# Substitutions in a nanobody designed against a DinB family protein

The site on this DinB family protein from Bacteroidota poses a mixed chemical problem. Its helices present aromatic and aliphatic side chains beside charges of both signs, and its loops expose polar backbone. A binder must cover the nonpolar surface without leaving polar groups buried and unpaired.

Target sequence: MESAQQLAFRFREVTLNGTWIANTNYKLALSTVTFEQATTKIGSLNSIALLTYHLHYYMAGVTEAMRTGQLTIKDSLSFGMSPLASDQEWQQLKENFLSDSEQFADEVESLTEQQLQEIFIDARYGTYRRNIESMIEHAYYHLGQVVLLSKLIKERAEESIVG

Starting nanobody: QVQLQESGGGLVQAGGSLRLSCAVSGSSVDDYVMGWYRQAPGKQREFVASIVSPRMILYRDSVKGRFTISRDNAKNTVYLQMNSLKPEDTAVYYCNALRNSDSGGSGAKDYWGQGTQVTVSS

Structure prediction before any mutation:
Amino acid sequence: MESAQQLAFRFREVTLNGTWIANTNYKLALSTVTFEQATTKIGSLNSIALLTYHLHYYMAGVTEAMRTGQLTIKDSLSFGMSPLASDQEWQQLKENFLSDSEQFADEVESLTEQQLQEIFIDARYGTYRRNIESMIEHAYYHLGQVVLLSKLIKERAEESIVG
Amino acid sequence: QVQLQESGGGLVQAGGSLRLSCAVSGSSVDDYVMGWYRQAPGKQREFVASIVSPRMILYRDSVKGRFTISRDNAKNTVYLQMNSLKPEDTAVYYCNALRNSDSGGSGAKDYWGQGTQVTVSS
């Protein structure tokens, strides 16, 4: 089983500073995304900004639960991003996401092996370990969506310039 | 049935402060992303601020640092504290409650209040 330090390392790897698994991470992927690209919707798909908000919502909620013992996450709120009107508002969303990614990793890193084995809030949610592993998995899932959307949006923009 | 009632609007001189309230009935305030929007004459309604949790609050860039959104679960009420008011803040302010659980976007529901007028004189 992975230690708290190893789990925190893997979460930082996917969100902040690693490339080994996916050849990128969330920080790198978002760094090349303009405000216009982040708010572009292709058909009924969620935008890059909305997917980032969605992951952030769960990550921030679990961070809060680890600190307070109270889980306030409600799935019905996870796509409730308010409209972004400027690049500065996009930068604010990115900065908050990246800052809370580090805080999540810091909370995980401080856990003991005994705490990792304990029930997270309620038996329905399993252990701390299970929830942290799920957050790493959830981050990779949405990173894949963000990378794909970024490529599609860039390709469509190049076609418009050429056509 | 969810109902939103805004109050606290009025006339204030530039540089002044107002606090808007949005009382929620028919549901709990913490079941929604709560927000404030505003509409000036001849303009489209624009986002002002939203709160979904203590860690996830968003502000329109033009009000950041001057306005503060907050939530009181015991009173089932959302507030907008508006400081350093400017004439361009003059608008009807609307409370909004949003729920959107569907990753495909089809499950979105929102509710609006009737609005409260804020007028900032120079």

All structures and binding effects here are computed, not measured. Residues are numbered sequentially along each chain, not by an antibody scheme. Substitutions are always in the nanobody, and each mutant is built on and compared with the working design, the best so far.

## Val52Ala/Gly104Thr

Val52 in CDR2 packs against target Tyr57 and Leu77, while Gly104 in CDR3 grazes target Ser44. Computed binding goes up with Val52Ala/Gly104Thr, which becomes the working design.

Ala52 only brushes target Tyr53, Tyr57 and Leu77, and Thr104 lies lightly against target Asn46. Framework Arg60 gains a hydrogen bond to the backbone of target Pro83 and packs on target Ala85 and Glu89, while CDR3 loses some contacts with target Ser76, Phe79 and Gly80. The nanobody may be settling differently to engage its framework, but neither substitution can be credited alone.

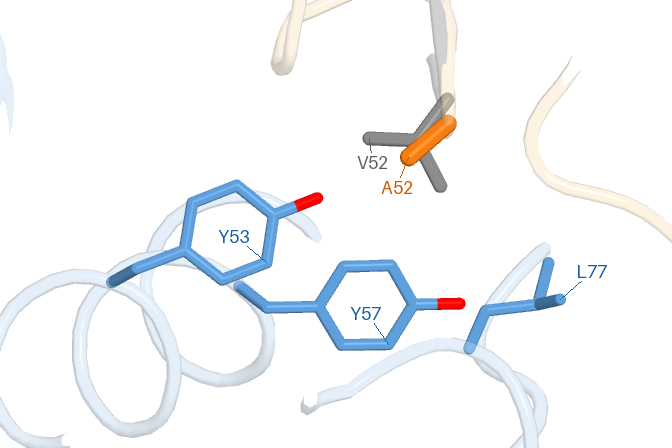
Val52Ala beside target Tyr53, Tyr57 and Leu77, with the old side chain gray, the new one orange and target residues blue. Throughout, dashed lines are the polar contacts of just the one model drawn; the description keeps to bonds found in a majority of the models.

## Ser106Thr

Ser106 in CDR3 has no steady contact with the target. Predicted affinity is essentially unchanged by Ser106Thr, and the working design stays. Thr106 also finds no partner, so its extra methyl group probably has little to act on. Nanobody Val33 loses its contact with target Gly80 at no evident cost.

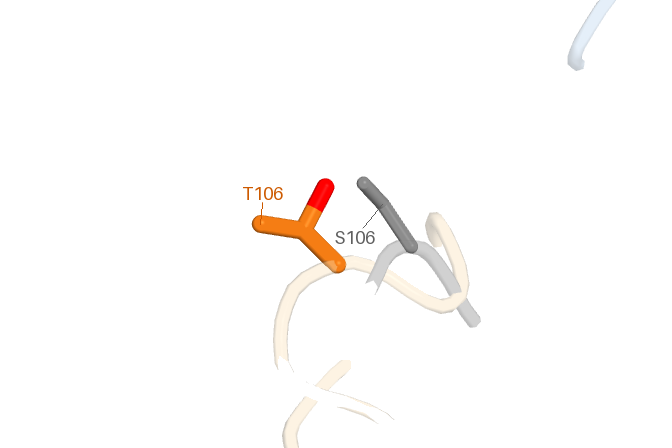
Ser106Thr, with no target residue close enough to be drawn.

## Ser53Thr

Ser53 in CDR2 lightly touches target Tyr57 and Thr72. The Ser53Thr mutant is predicted to bind worse and is set aside. Thr53 keeps the same light contacts, and nanobody Leu98 regains its packing on target Gly80, so the contacts do not explain the loss. A larger side chain may suit the local loop shape less well.

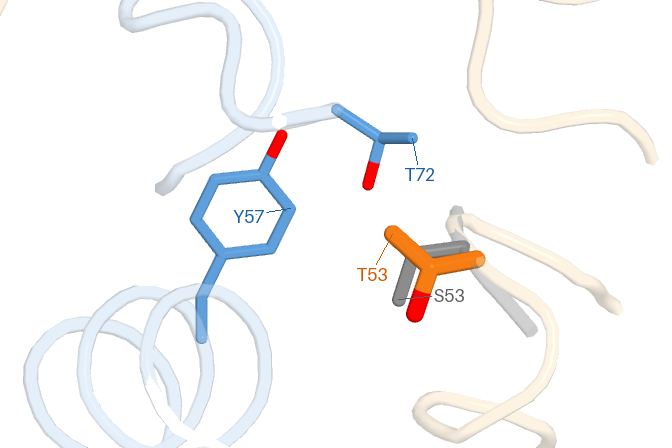
Ser53Thr beside target Tyr57 and Thr72.

## Arg55Tyr/Leu58Ser

Arg55 in CDR2 packs on target Ala60 and Glu64, forms a salt bridge with target Asp100 and hydrogen-bonds to target Gln103, despite lying near the like-charged target Arg67. Leu58, also in CDR2, rests on target Ser82. Arg55Tyr/Leu58Ser brings a large predicted loss and is dropped.

No reliable pose emerges. Tyrosine cannot replace the salt bridge and serine offers less packing surface than leucine, so either could contribute.

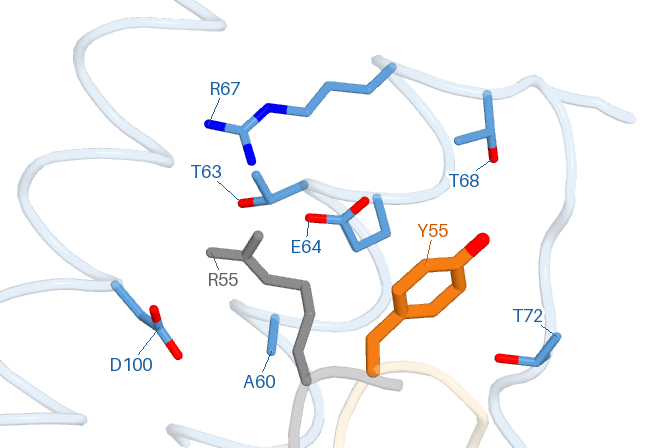
Arg55Tyr with nearby target residues including Ala60, Glu64, Arg67 and Asp100.

## Tyr32Leu

Tyr32 in CDR1 makes only glancing contact with target Leu77. With Tyr32Leu, computed binding goes down sharply, and the tyrosine stays. The complex can no longer be modelled with confidence. So light a contact hardly accounts for this, and the ring may instead support the nanobody's own loops.

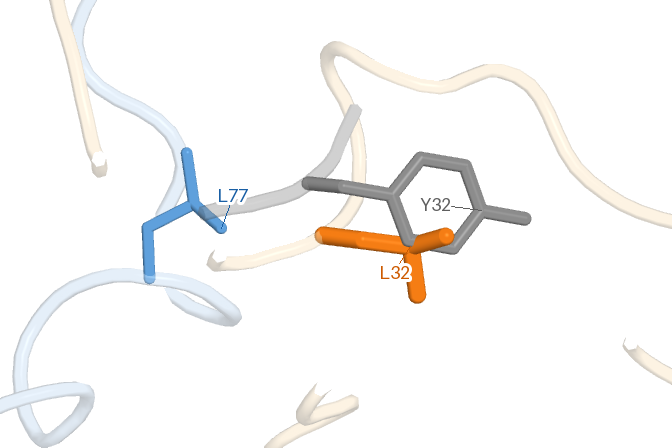
Tyr32Leu beside target Leu77.

## Arg55Ile/Leu98Asp

Arg55 reaches across target Ala60 and Glu64 to Asp100 and Gln103, while Leu98 in CDR3 skims target Leu77 and Gly80. Predicted affinity decreases steeply for Arg55Ile/Leu98Asp, which is not retained.

The binding mode becomes uncertain. Isoleucine can make neither of arginine's polar bonds, and aspartate would bring a charge to nonpolar surface. Both mutants lacking Arg55 fare badly, which suggests a role for it, although each carries a second substitution.

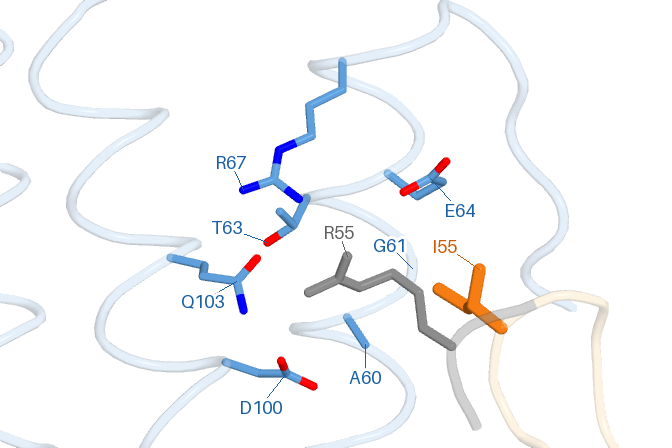
Arg55Ile with nearby target residues including Ala60, Glu64, Asp100 and Gln103.

## Pro54His

Pro54 in CDR2 just reaches target Thr72. The Pro54His mutant is predicted to bind much worse and is discarded. It has no dependable pose. Proline restricts the backbone, and it may hold the turn that presents the neighbouring Arg55 and Met56 to the target.

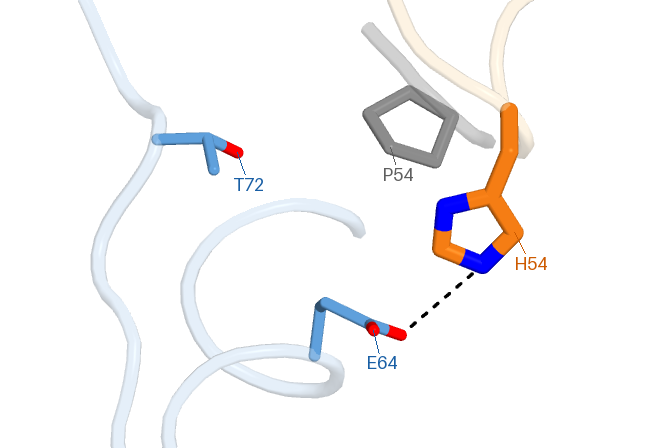
Pro54His beside target Glu64 and Thr72.

## Pro54Thr

Pro54Thr puts a smaller polar residue at the same proline, next to target Thr72. The result is a large predicted loss, so Pro54 remains. Again the nanobody cannot be placed confidently. That two such different side chains fare alike points to the loss of the proline ring more than to the bulk of its replacement.

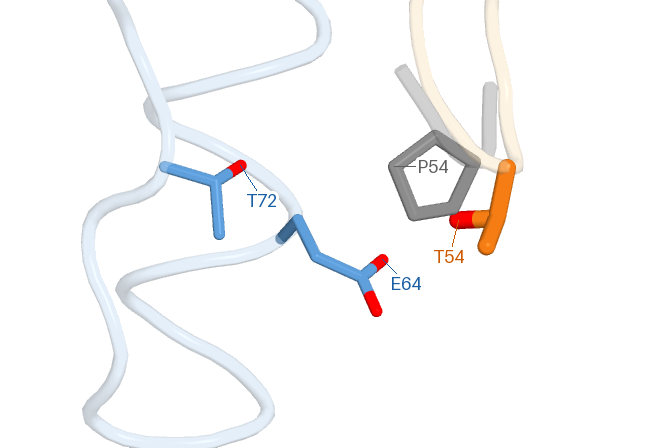
Pro54Thr beside target Glu64 and Thr72.

## Arg99Val

Arg99 in CDR3 packs against target Ser76 and forms no salt bridge with the target. Predicted affinity increases with Arg99Val, and this mutant becomes the working design.

Val99 keeps the contact with target Ser76, and the adjacent Leu98 now packs on target Gly80. A compact side chain may supply the same packing without the cost of confining a long, charged one. The Leu98 contact is unlikely to be the whole reason, since it also appears in Ser53Thr.

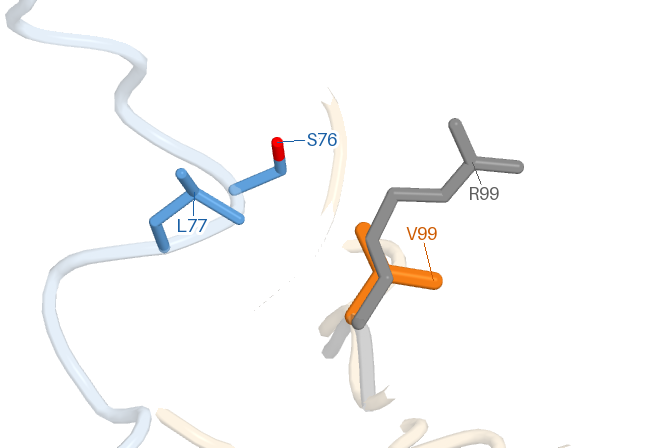
Arg99Val beside target Ser76 and Leu77.

## Val99Ile/Thr104Pro

Val99 rests on target Ser76, and in the current working design the backbone of Thr104 hydrogen-bonds to target Asn46. Computed binding goes far down with Val99Ile/Thr104Pro, which is not kept.

Ile99 still packs on target Ser76, but Pro104 has no steady contact. New packing of nanobody Ala52 on target Tyr57 and of nanobody Asp102 on target Phe79 does not compensate. Proline lacks a backbone NH and may redirect the loop, making it the likelier cause, though isoleucine is not tested alone.

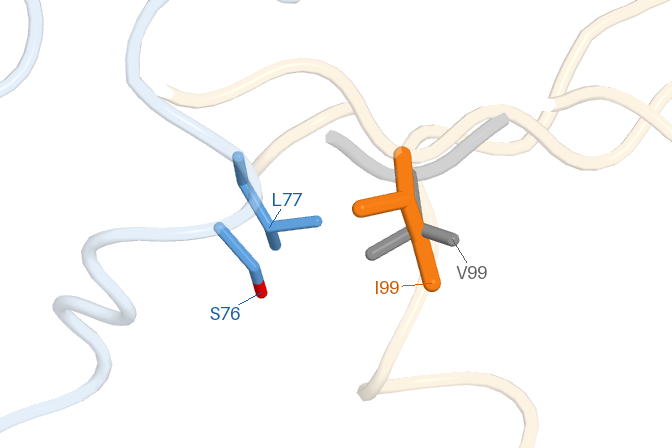
Val99Ile beside target Ser76 and Leu77.

## Ala52Leu/Thr104Ser

Ala52 lies lightly against target Tyr53, Tyr57 and Leu77, and Thr104 bonds through its backbone to target Asn46. Ala52Leu/Thr104Ser causes a large predicted loss and is set aside.

No convincing pose is found. Serine could in principle keep the backbone bond, whereas leucine may overfill a space that accommodates alanine or valine. Crowding is plausible, but the two effects are not separated.

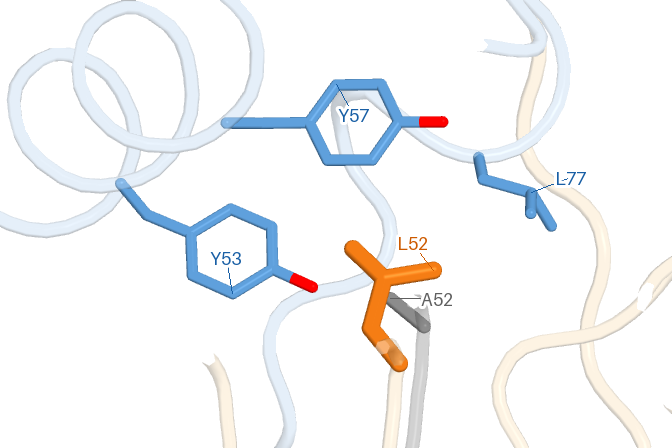
Ala52Leu beside target Tyr53, Tyr57 and Leu77.

## Asp30Asn/Leu58Phe

Asp30 in CDR1 holds target Lys74 through a salt bridge and a backbone hydrogen bond, while Leu58 packs on target Ser82. The Asp30Asn/Leu58Phe mutant is predicted to bind about as well as the working design and does not replace it.

Asn30 keeps the backbone bond but gives up the salt bridge, and Phe58 packs on target Tyr53 instead of Ser82. Both changes may be minor, with nanobody Asp31 still available to the lysine, or aromatic packing may offset the lost charge pair.

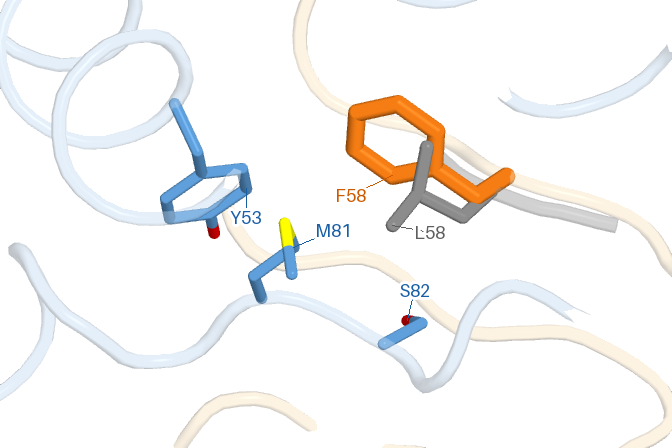
Leu58Phe beside target Tyr53, Met81 and Ser82.

## Asp31Arg/Val99Tyr

Asp31 in CDR1 also forms a salt bridge with target Lys74, and Val99 contacts target Ser76. For Asp31Arg/Val99Tyr, predicted affinity decreases greatly, and the pair is rejected.

The model gives no trustworthy arrangement of the chains. Charge reversal would turn attraction to the lysine into repulsion. A rigid ring at position 99 might also fit poorly where valine or a flexible arginine can sit.

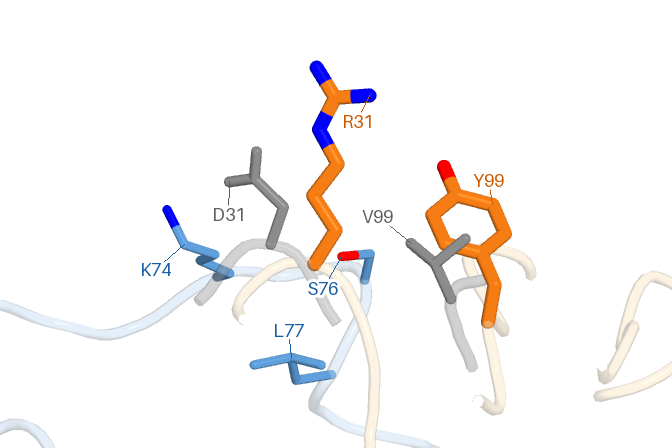
Asp31Arg and Val99Tyr near target Lys74, Ser76 and Leu77.

## Gly105Tyr

Gly105 in CDR3 grazes target Asn46 and Phe79. Computed binding goes down with Gly105Tyr, so the glycine stays. Tyr105 makes no lasting target contact despite its size. Glycine may permit a backbone conformation that keeps this stretch near the target.

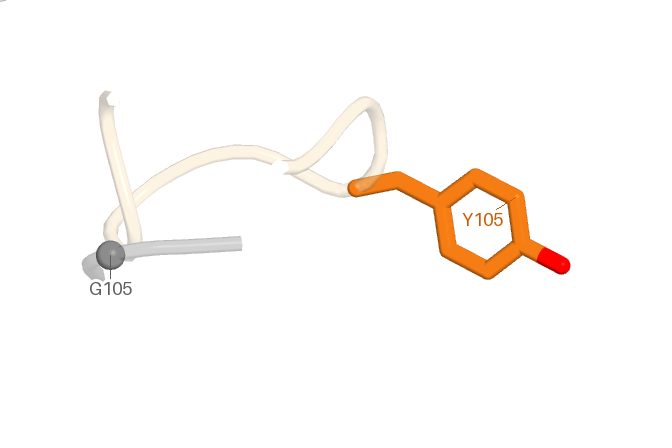
Gly105Tyr, with the old binder laid onto the new pose and no target residue close enough to be drawn.

## Ser50Leu/Ser103Val

Ser50 in CDR2 hydrogen-bonds to target Ser82, and Ser103 in CDR3 brushes target Phe79. The Ser50Leu/Ser103Val mutant is predicted to bind far worse and is dropped.

Its pose is unresolved. Leucine would remove the hydrogen bond and add bulk against the target loop, a reasonable explanation, although valine may share responsibility.

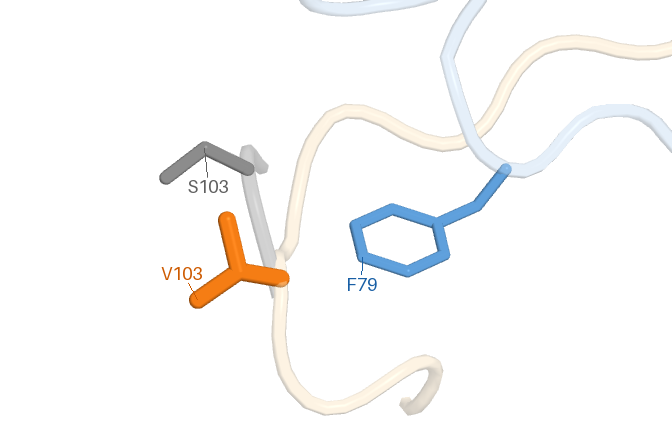
Ser103Val beside target Phe79.

## Ser53Leu/Ser103Asp

Ser53 lightly contacts target Tyr57 and Thr72, as Ser103 does target Phe79. Ser53Leu/Ser103Asp gives a predicted loss and is not carried forward.

Leu53 packs on target Tyr57 and Ala60, and nanobody Ala52 also packs on that tyrosine. However, Arg55 loses its packing on target Ala60 and Glu64, and Asp103 has no steady partner. Leucine may gain its contacts by displacing the arginine. Together with Ser53Thr, this suggests that position 53 favors a small residue, though the aspartate could contribute here.

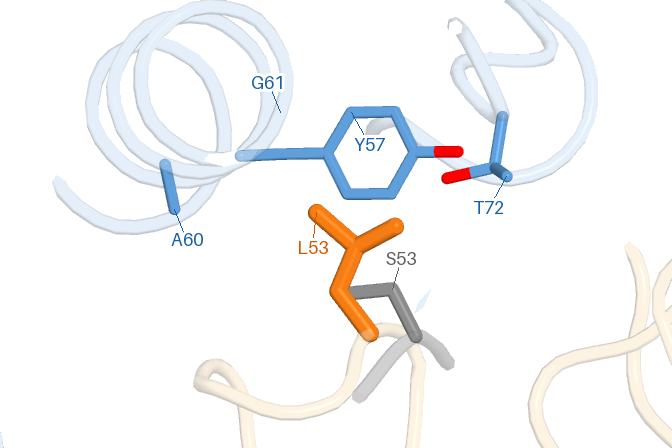
Ser53Leu beside target Tyr57, Ala60, Gly61 and Thr72.

## Met56Phe

Met56 in CDR2 nestles among target Tyr53, His56 and Tyr57. Predicted affinity decreases sharply with Met56Phe, and methionine is retained. The mutant yields no well-defined complex. Although an aromatic residue might seem suited to these rings, methionine can probably bend into a space that a rigid phenyl group cannot fit.

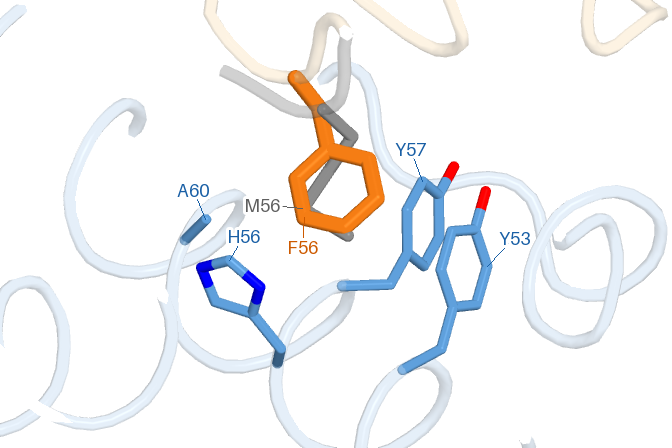
Met56Phe beside target Tyr53, His56, Tyr57 and Ala60.

## Val33Leu

Val33 in CDR1 packs against target Leu77. A large predicted loss follows Val33Leu, leaving the working design unchanged. No pose is reliable enough to inspect. Both residues are hydrophobic, so shape is the likely issue: leucine reaches farther and may crowd the target loop.

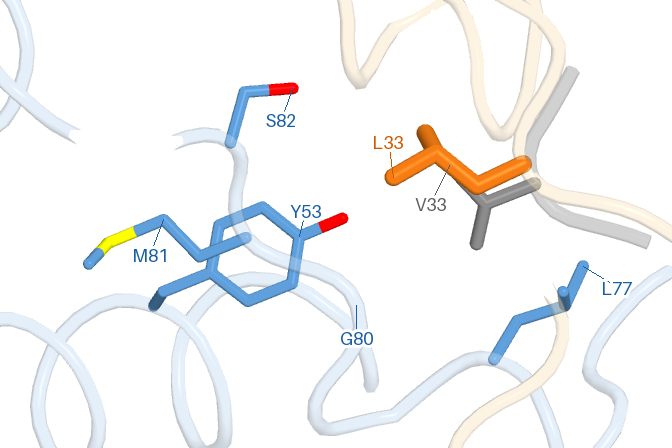
Val33Leu with nearby target residues including Leu77, Gly80 and Ser82.

## The resulting design

The best design overall is Val52Ala/Arg99Val/Gly104Thr. It is predicted to bind much better than the starting nanobody, and its interface is modelled with confidence.

Final nanobody: QVQLQESGGGLVQAGGSLRLSCAVSGSSVDDYVMGWYRQAPGKQREFVASIASPRMILYRDSVKGRFTISRDNAKNTVYLQMNSLKPEDTAVYYCNALVNSDSTGSGAKDYWGQGTQVTVSS

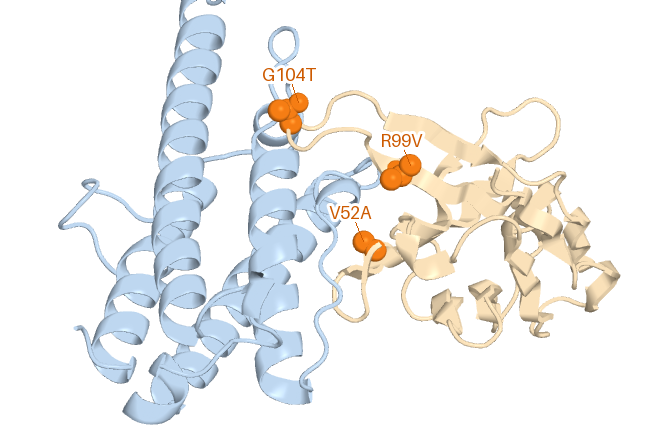
The whole final complex, with the target pale blue, the binder pale orange and the side chains that differ from the start as orange spheres.

## What the predictions favor at this site

The predictions favor a closely fitted CDR2. A flexible hydrophobic Met56 lies among target Tyr53, His56 and Tyr57, and a long, cationic Arg55 reaches target Asp100 and Gln103. Proline is preferred at nanobody position 54, with small residues at 52 and 53. Ser50 provides a small hydrogen-bonding partner for target Ser82, on which Phe47 and Leu58 also pack.

In CDR1, the favored arrangement keeps Tyr32, a compact Val33 against target Leu77 and an acidic residue facing target Lys74, although the charge at position 30 may be dispensable. In CDR3, Leu98 and Val99 pack on target Gly80 and Ser76, while the backbones of Asn100 and Thr104 bond to target Ser76 and Asn46, respectively. Framework Arg60, Asp61 and Lys64 add polar bonds along the target from Pro83 to Gln92, including a salt bridge from Arg60 to Glu89, but these positions are untested.

The predictions argue against extra bulk at nanobody positions 33, 53 and 105, a phenyl ring at 56, and replacement of Tyr32 or Pro54. On the weaker evidence of paired substitutions, they also disfavor leucine at 50 or 52, removal of Arg55, a positive charge at 31, an acid at 98 and proline at 104. Throughout, they favor preserving fit and polar pairing over adding hydrophobic surface.